Side-chain edits in a nanobody designed against a Domibacillus protein

The target was a DUF3942 domain-containing protein from Domibacillus, with the sequence: MEEWKSLLVERVSNIITSKRTTNFEEAALLFEMRFNMLTTEIVEKDASVIKIDRYDGKGASFSILHYQLDLLKTDKAIEVRIGTESNLETIAEVRFENGFAVVEVNTVNKKHYLSEKSIDALFKKAFSVLTKE

The starting nanobody had the sequence: QVQLVESGGGLVQPGRSLRLSCAASGYSGIINRMAWYRQAPGKQRELVASILGKDRTDYADSVKGRFTISRDNGKNTVYLQMNSLKPEDTAVYYCNVFSGVYWGQGTQVTVSS

The predicted pose of the binder on its target:
Amino acid sequence: MEEWKSLLVERVSNIITSKRTTNFEEAALLFEMRFNMLTTEIVEKDASVIKIDRYDGKGASFSILHYQLDLLKTDKAIEVRIGTESNLETIAEVRFENGFAVVEVNTVNKKHYLSEKSIDALFKKAFSVLTKE
Amino acid sequence: QVQLVESGGGLVQPGRSLRLSCAASGYSGIINRMAWYRQAPGKQRELVASILGKDRTDYADSVKGRFTISRDNGKNTVYLQMNSLKPEDTAVYYCNVFSGVYWGQGTQVTVSS
Repeated sequence: MEEWKSLLVERVSNIITSKRTTNFEEAALLFEMRFNMLTTEIVEKDASVIKIDRYDGKGASFSILHYQLDLLKTDKAIEVRIGTESNLETIAEVRFENGFAVVEVNTVNKKHYLSEKSIDALFKKAFSVLTKE
Repeated sequence: QVQLVESGGGLVQPGRSLRLSCAASGYSGIINRMAWYRQAPGKQRELVASILGKDRTDYADSVKGRFTISRDNGKNTVYLQMNSLKPEDTAVYYCNVFSGVYWGQGTQVTVSS
């Protein structure tokens, strides 16, 4: 019962978040808030390895060491790119469809609501290289 | 959803000091980067100072050596200590988090004899 309630709250919260996200600035905010949660302990150890850049409604970059996740606003979508400054690969797009922000990962035929969970998965892809031995 | 409340502005004579405070609420974690901006009449809003983590700071050239940004450990409260105030520091000062998305209401600082 408590587990079912927790899942219900999570699923409804993802829908609410997606519906409230209507433009690039609001999407970039969600990414920044998740990046903030991801990196708090790293910043406490050494803030110099963390970088956040915003490009006046057109783009954003979230970096740990030399690796980054970038958002790029295009006419039709927000491209999500990962890699290094000199070698970025688009792995997903965020689009605004039927009143919802949705993310489509390049290798998957399904769309997902833009949410804390889907954003965390994108950051995991961007920074998993740092967790490999 | 995040709310910012500034305080500490006022009218002071040149050469005097003020201390601004800003408290953020509505975020479930520690906000890593907090910043102060200012906007004088007829000018664009400009960055004054920012702090990342507990002590990584950045300042506008015009305020270096006179202003100090600081924060309470483990809290979402940021301060701006403004010393040796000049008439050109006259502006509305805004607290900002999350790269220009959440702003406080602003607090007026007026430096005039």

All structures and changes in binding described here were predicted by a computational model, and none was measured.

The first round put alanine in place of Arg56 in the binder's CDR2 and proline in place of Ser99 in CDR3. Arg56 had rested against target Ala47 and Ser48, hydrogen bonding to the Ala47 backbone, while Ser99 had bonded to target Glu32 and touched Arg54. Against the target, the variant was predicted to perform far worse than the starting design. It could not be placed reliably, and both edits were dropped. Lost hydrogen bonds or a loop constrained by proline may have been responsible, but the effects could not be separated.

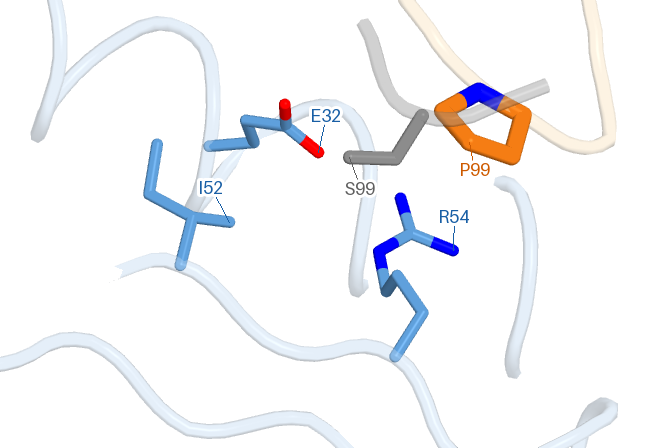
Proline in place of Ser99 near target Glu32, Ile52 and Arg54, with the old side chain gray, the new one orange and the target residues blue. In every panel, a dashed line is a polar contact in that particular model; the description keeps to bonds found in a majority of the models.

The second round tried leucine in place of Phe98, a CDR3 residue whose ring lay against target Leu29, Glu32, Met33 and Asn36. With Leu98, the modelled binder appeared to fall far short of the starting design. No dependable binding orientation emerged. Leucine is also hydrophobic, so the loss suggested that this stretch of helix needed the breadth or flatness of the ring.

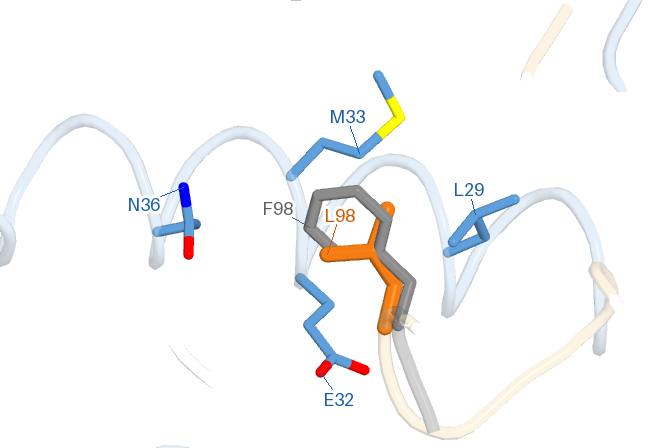
Leucine in place of Phe98, with target Leu29, Glu32, Met33 and Asn36.

Next came glutamine in place of Asn32 in CDR1. The asparagine had formed hydrogen bonds with target Asn36, Thr39 and Thr40 and fitted against Asn36, Thr40 and Val43. The variant was expected to bind far more weakly than the starting design. Gln32 still bonded to Thr40 and the Asn36 backbone, but the rest of the network disappeared. Binder Tyr27 also lost contact with target Asn36, and binder Leu52 with target Val43, although binder Arg56 gained a bond to the backbone of target Ile50. The extra methylene probably carried the amide out of register with its partners.

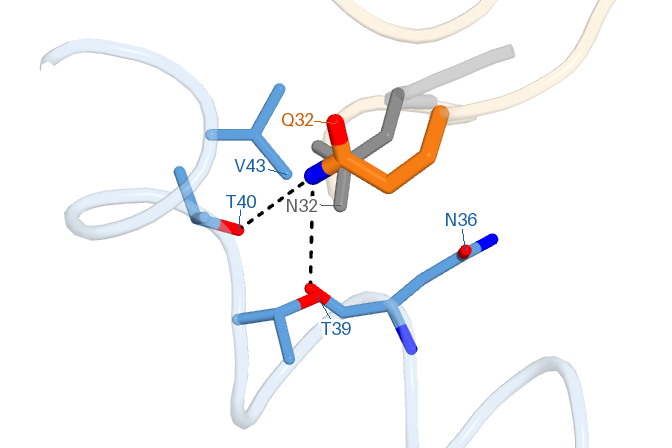
Glutamine in place of Asn32, with target Asn36, Thr39, Thr40 and Val43.

The fourth round put leucine in place of Arg56, the binder residue that lay against target Ala47 and Ser48 and bonded to the Ala47 backbone. The predicted complex was likely tighter than that of the starting design, making this the best design so far. Leu56 gave up the hydrogen bond but stayed against both residues. A compact nonpolar group may have suited these small, uncharged side chains better than a flexible, charged one that is costly to withdraw from water.

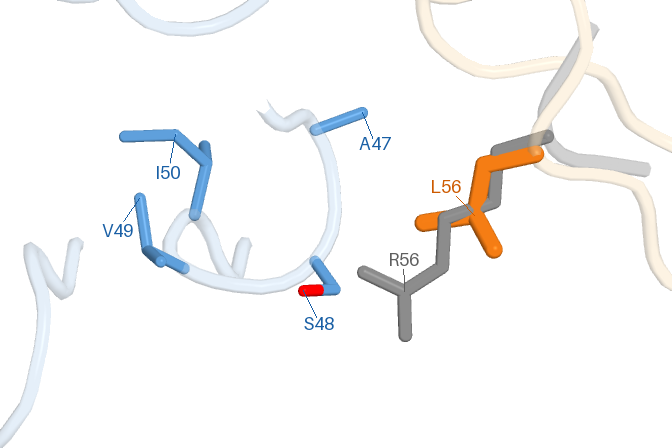
Leucine in place of Arg56, with target Ala47, Ser48, Val49 and Ile50.

With Leu56 carried forward, the fifth round introduced isoleucine in place of Tyr27 in CDR1. The tyrosine had covered target Met33 and Met37 and hydrogen bonded to Asn36. In the computation, this variant performed far worse than the best design so far, and its position on the target was uncertain. Methionines pack favorably against aromatic rings, and the shorter, branched isoleucine probably could not supply an equivalent surface.

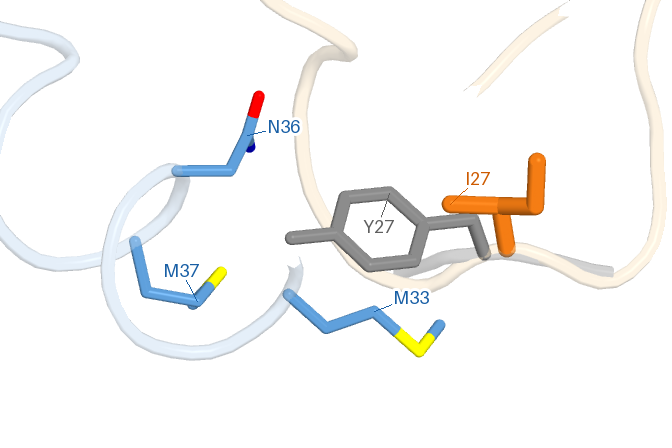
Isoleucine in place of Tyr27, overlaid on the earlier pose beside target Met33, Asn36 and Met37.

The sixth round tested leucine in place of binder Ser99, which had bonded to target Glu32 and touched Arg54. With this edit, the binder appeared to match the best design so far in predicted binding, and it was not adopted. Leu99 lost the hydrogen bond but reached across target Glu32, Ile52, Asp53 and Arg54. The wider packing plausibly made up for the missing polar interaction.

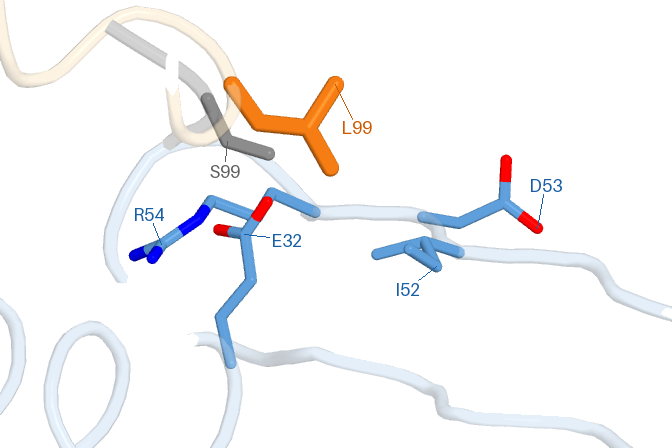
Leucine in place of Ser99, with target Glu32, Ile52, Asp53 and Arg54.

Alanine in place of Ser99 followed, again altering the binder's partner for target Glu32 and Arg54. This variant was expected to bind more weakly than the best design so far. Ala99 retained only the contact with Arg54. Together with the leucine result, this suggested that the position needed either a hydrogen bond or enough bulk to compensate, and alanine offered neither.

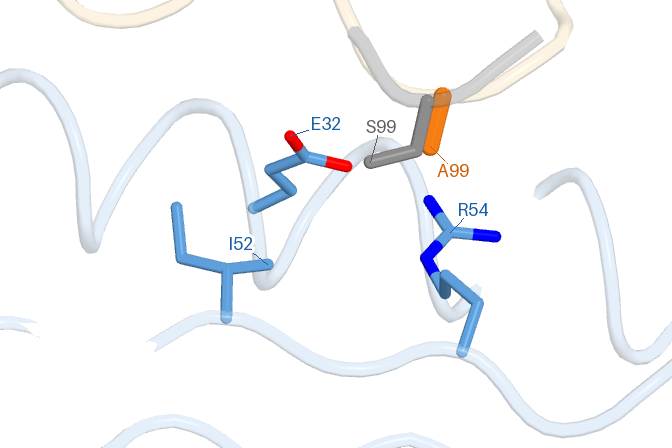
Alanine in place of Ser99, with target Glu32, Ile52 and Arg54.

The eighth round put serine in place of Val101, a CDR3 residue that had leaned on target Leu29. The modelled complex was likely tighter than that of the best design so far, and Ser101 was carried forward with Leu56. The serine preserved the Leu29 contact and added a hydrogen bond to target Arg54. Its small hydroxyl-bearing side chain seemed well suited to a boundary between nonpolar and charged surface, where valine could serve only the nonpolar side.

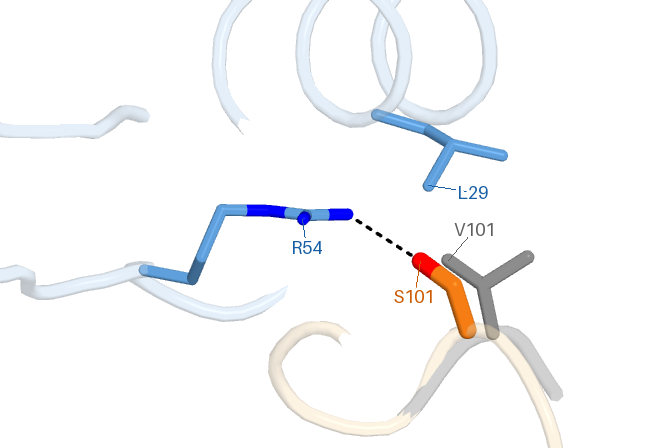
Serine in place of Val101, with target Leu29 and Arg54.

The ninth round tried tryptophan in place of binder Tyr27, which lay along target Met33, Asn36 and Met37 and bonded to Asn36 and the Met33 backbone. The variant was predicted to perform far worse against the target than the best design so far. No trustworthy complex was obtained. The larger ring and missing hydroxyl may have made the fit less secure in this sequence, but there were no contacts from which to judge.

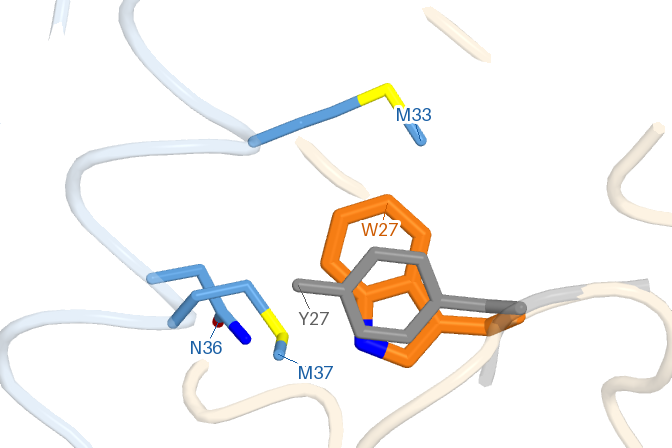
Tryptophan in place of Tyr27, overlaid on the earlier pose beside target Met33, Asn36 and Met37.

The tenth round placed threonine at the site of Asp55, a CDR2 residue with no persistent target contact. With Thr55, the binder appeared in the model to equal the best design so far, which was retained. The threonine did not engage the target either, which probably explained why removing the negative charge mattered so little.

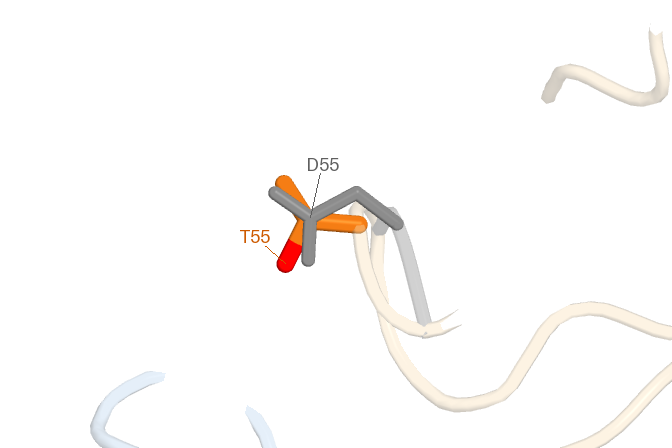
Threonine in place of Asp55, with no target residue near enough to be drawn.

The next edit was asparagine in place of Tyr102, whose side chain in CDR3 had rested on target Leu29. Binding was expected to be far weaker than for the best design so far. The model found no convincing arrangement of the two proteins. A short polar amide was presumably a poor substitute for an aromatic ring against leucine, although the tyrosine may also have supported the shape of its own loop.

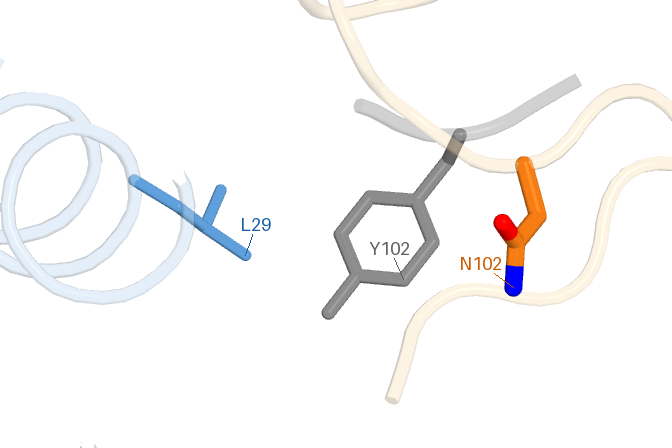
Asparagine in place of Tyr102, overlaid on the earlier pose beside target Leu29.

The twelfth round combined tryptophan in place of binder Tyr27 with glutamate in place of Asp58 in CDR2. The tyrosine had packed along target Met33, Asn36 and Met37, bonding to Asn36 and the Met33 backbone, whereas Asp58 had no lasting contact. The computed complex was likely no different in strength from that of the best design so far, and neither edit was kept. Trp27 covered the same residues without the hydrogen bonds, and binder Asn32 lost a bond to target Asn36. An aromatic face therefore seemed able to suffice here in some settings. Glu58 did not engage the target, so the contacts left unexplained why the pair fared so much better than tryptophan alone.

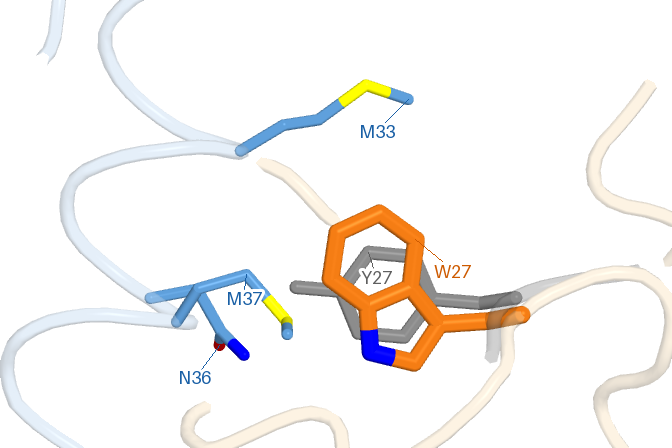
Tryptophan in place of Tyr27, with target Met33, Asn36 and Met37.

The thirteenth round paired threonine in place of Asp55 with glutamate in place of Asp58, both binder positions without regular target contact. The variant was predicted to perform on par with the best design so far and was set aside. Neither new residue settled against the target, consistent with these positions lying outside the working interface.

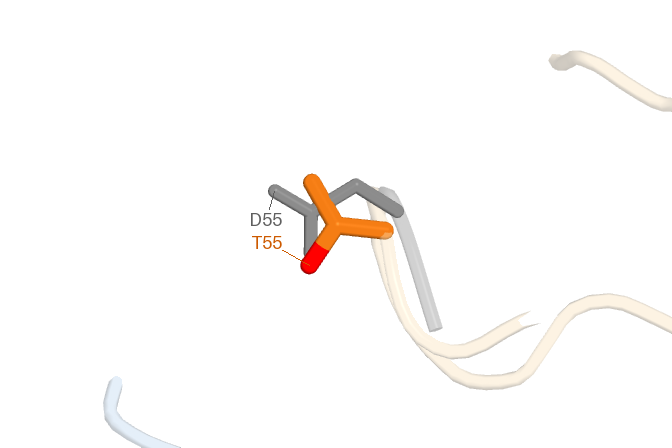
Threonine in place of Asp55, with no target residue within drawing range.

The fourteenth round introduced valine in place of binder Tyr27, the packing and hydrogen-bonding partner of the target patch formed by Met33, Asn36 and Met37. With Val27, the modelled binder appeared to underperform the best design so far by a wide margin. Its placement on the target was unreliable. Like isoleucine, valine branches close to the backbone and lacks a ring, suggesting that hydrophobicity without reach or a flat face was insufficient.

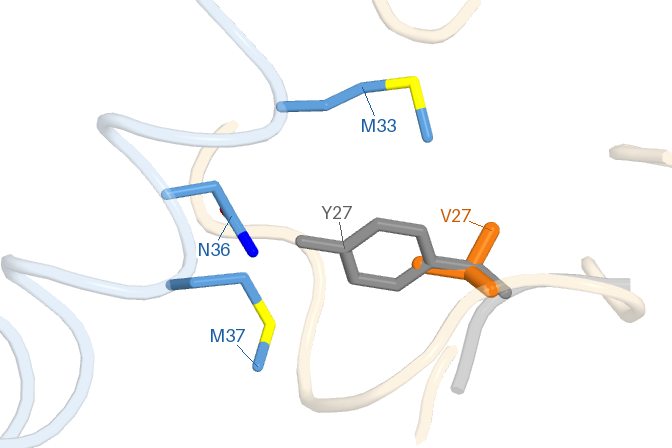
Valine in place of Tyr27, with target Met33, Asn36 and Met37.

The fifteenth round put lysine in place of Arg33 in CDR1 and phenylalanine in place of Leu52 in CDR2. Arg33 had only grazed target Asn36 and Ile52, while Leu52 had sat against target Val43 and Ala47. The variant was expected to bind more tightly than the best design so far, and both edits were kept. Phe52 held the earlier contacts and extended to target Ile50, Lys33 made no stable contact, and binder Tyr27 gained a hydrogen bond to the backbone of target Met37. Fuller coverage of a hydrophobic patch was a plausible reason, but neither edit was tested alone, so the gain belonged to the pair.

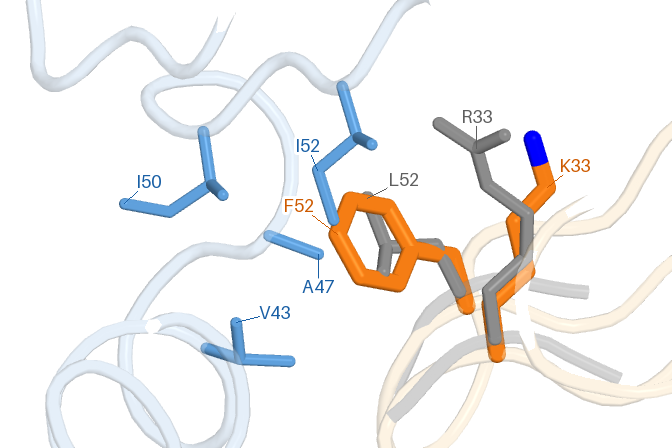
Phenylalanine in place of Leu52 and lysine in place of Arg33, with target Val43, Ala47, Ile50 and Ile52.

The sixteenth round tested glutamate in place of Gly53, a CDR2 residue that just brushed target Val43. The predicted complex was likely far looser than that of the best design so far, and no well-defined binding mode was found. A long, charged side chain may have had no room so close to the target, or the loop may have depended on a backbone conformation that glycine adopts most easily.

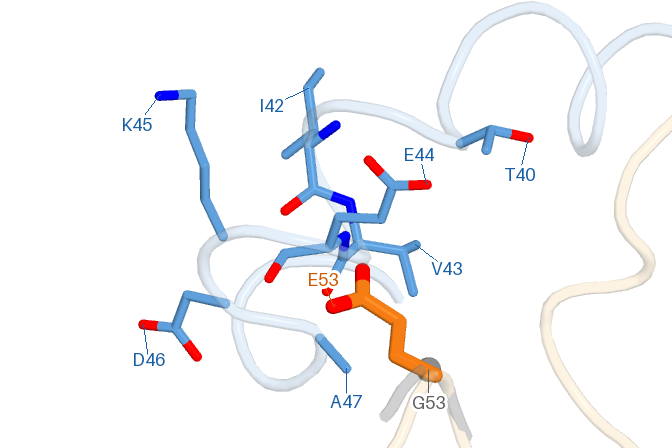
Glutamate in place of Gly53, overlaid on the earlier pose beside target Thr40 and Ile42 through Ala47.

The best design overall came from the fifteenth round and carried Lys33, Phe52, Leu56 and Ser101. It had a confidently modelled interface and was predicted to bind far better than the starting nanobody.

Its sequence was: QVQLVESGGGLVQPGRSLRLSCAASGYSGIINKMAWYRQAPGKQRELVASIFGKDLTDYADSVKGRFTISRDNGKNTVYLQMNSLKPEDTAVYYCNVFSGSYWGQGTQVTVSS

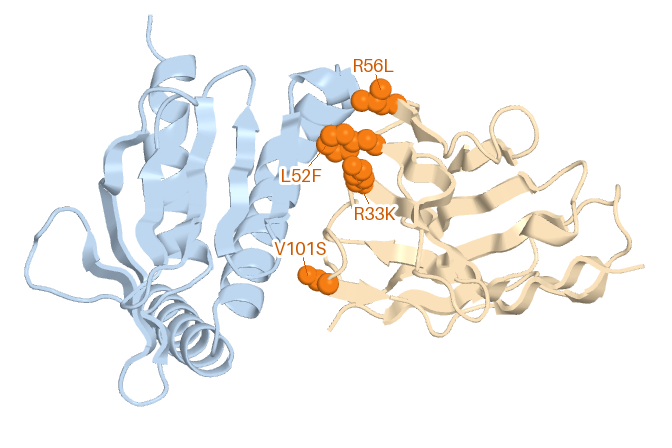
The whole final complex, with the target pale blue, the binder pale orange and the side chains that differ from the start as orange spheres.

Taken together, the predictions favored a binder that met the target's helical surface with aromatic rings and a precisely placed amide. Binder Phe98 covered target Leu29, Glu32, Met33 and Asn36, with binder Tyr102 also resting on Leu29. Binder Tyr27 spanned target Met33, Asn36 and Met37, where tryptophan was tolerated only in the company of binder Glu58. Binder Asn32 supplied hydrogen bonds to target Asn36, Thr39 and Thr40.

Around this core, the predictions favored nonpolar side chains in CDR2: leucine at position 56 against target Ala47 and Ser48, and phenylalanine at 52, introduced together with Lys33, against target Val43, Ala47 and Ile50. In CDR3 they favored small hydroxyl groups at 99 and 101 for target Glu32 and Arg54, although leucine served equally well at 99. Binder positions 55 and 58 tolerated the edits tried without improving on the best design so far. The changes to avoid, by these predictions, were replacing the binder's rings at 27, 98 or 102 with smaller nonaromatic groups, lengthening Asn32, trimming Ser99 to alanine, and putting a long acidic side chain in place of Gly53.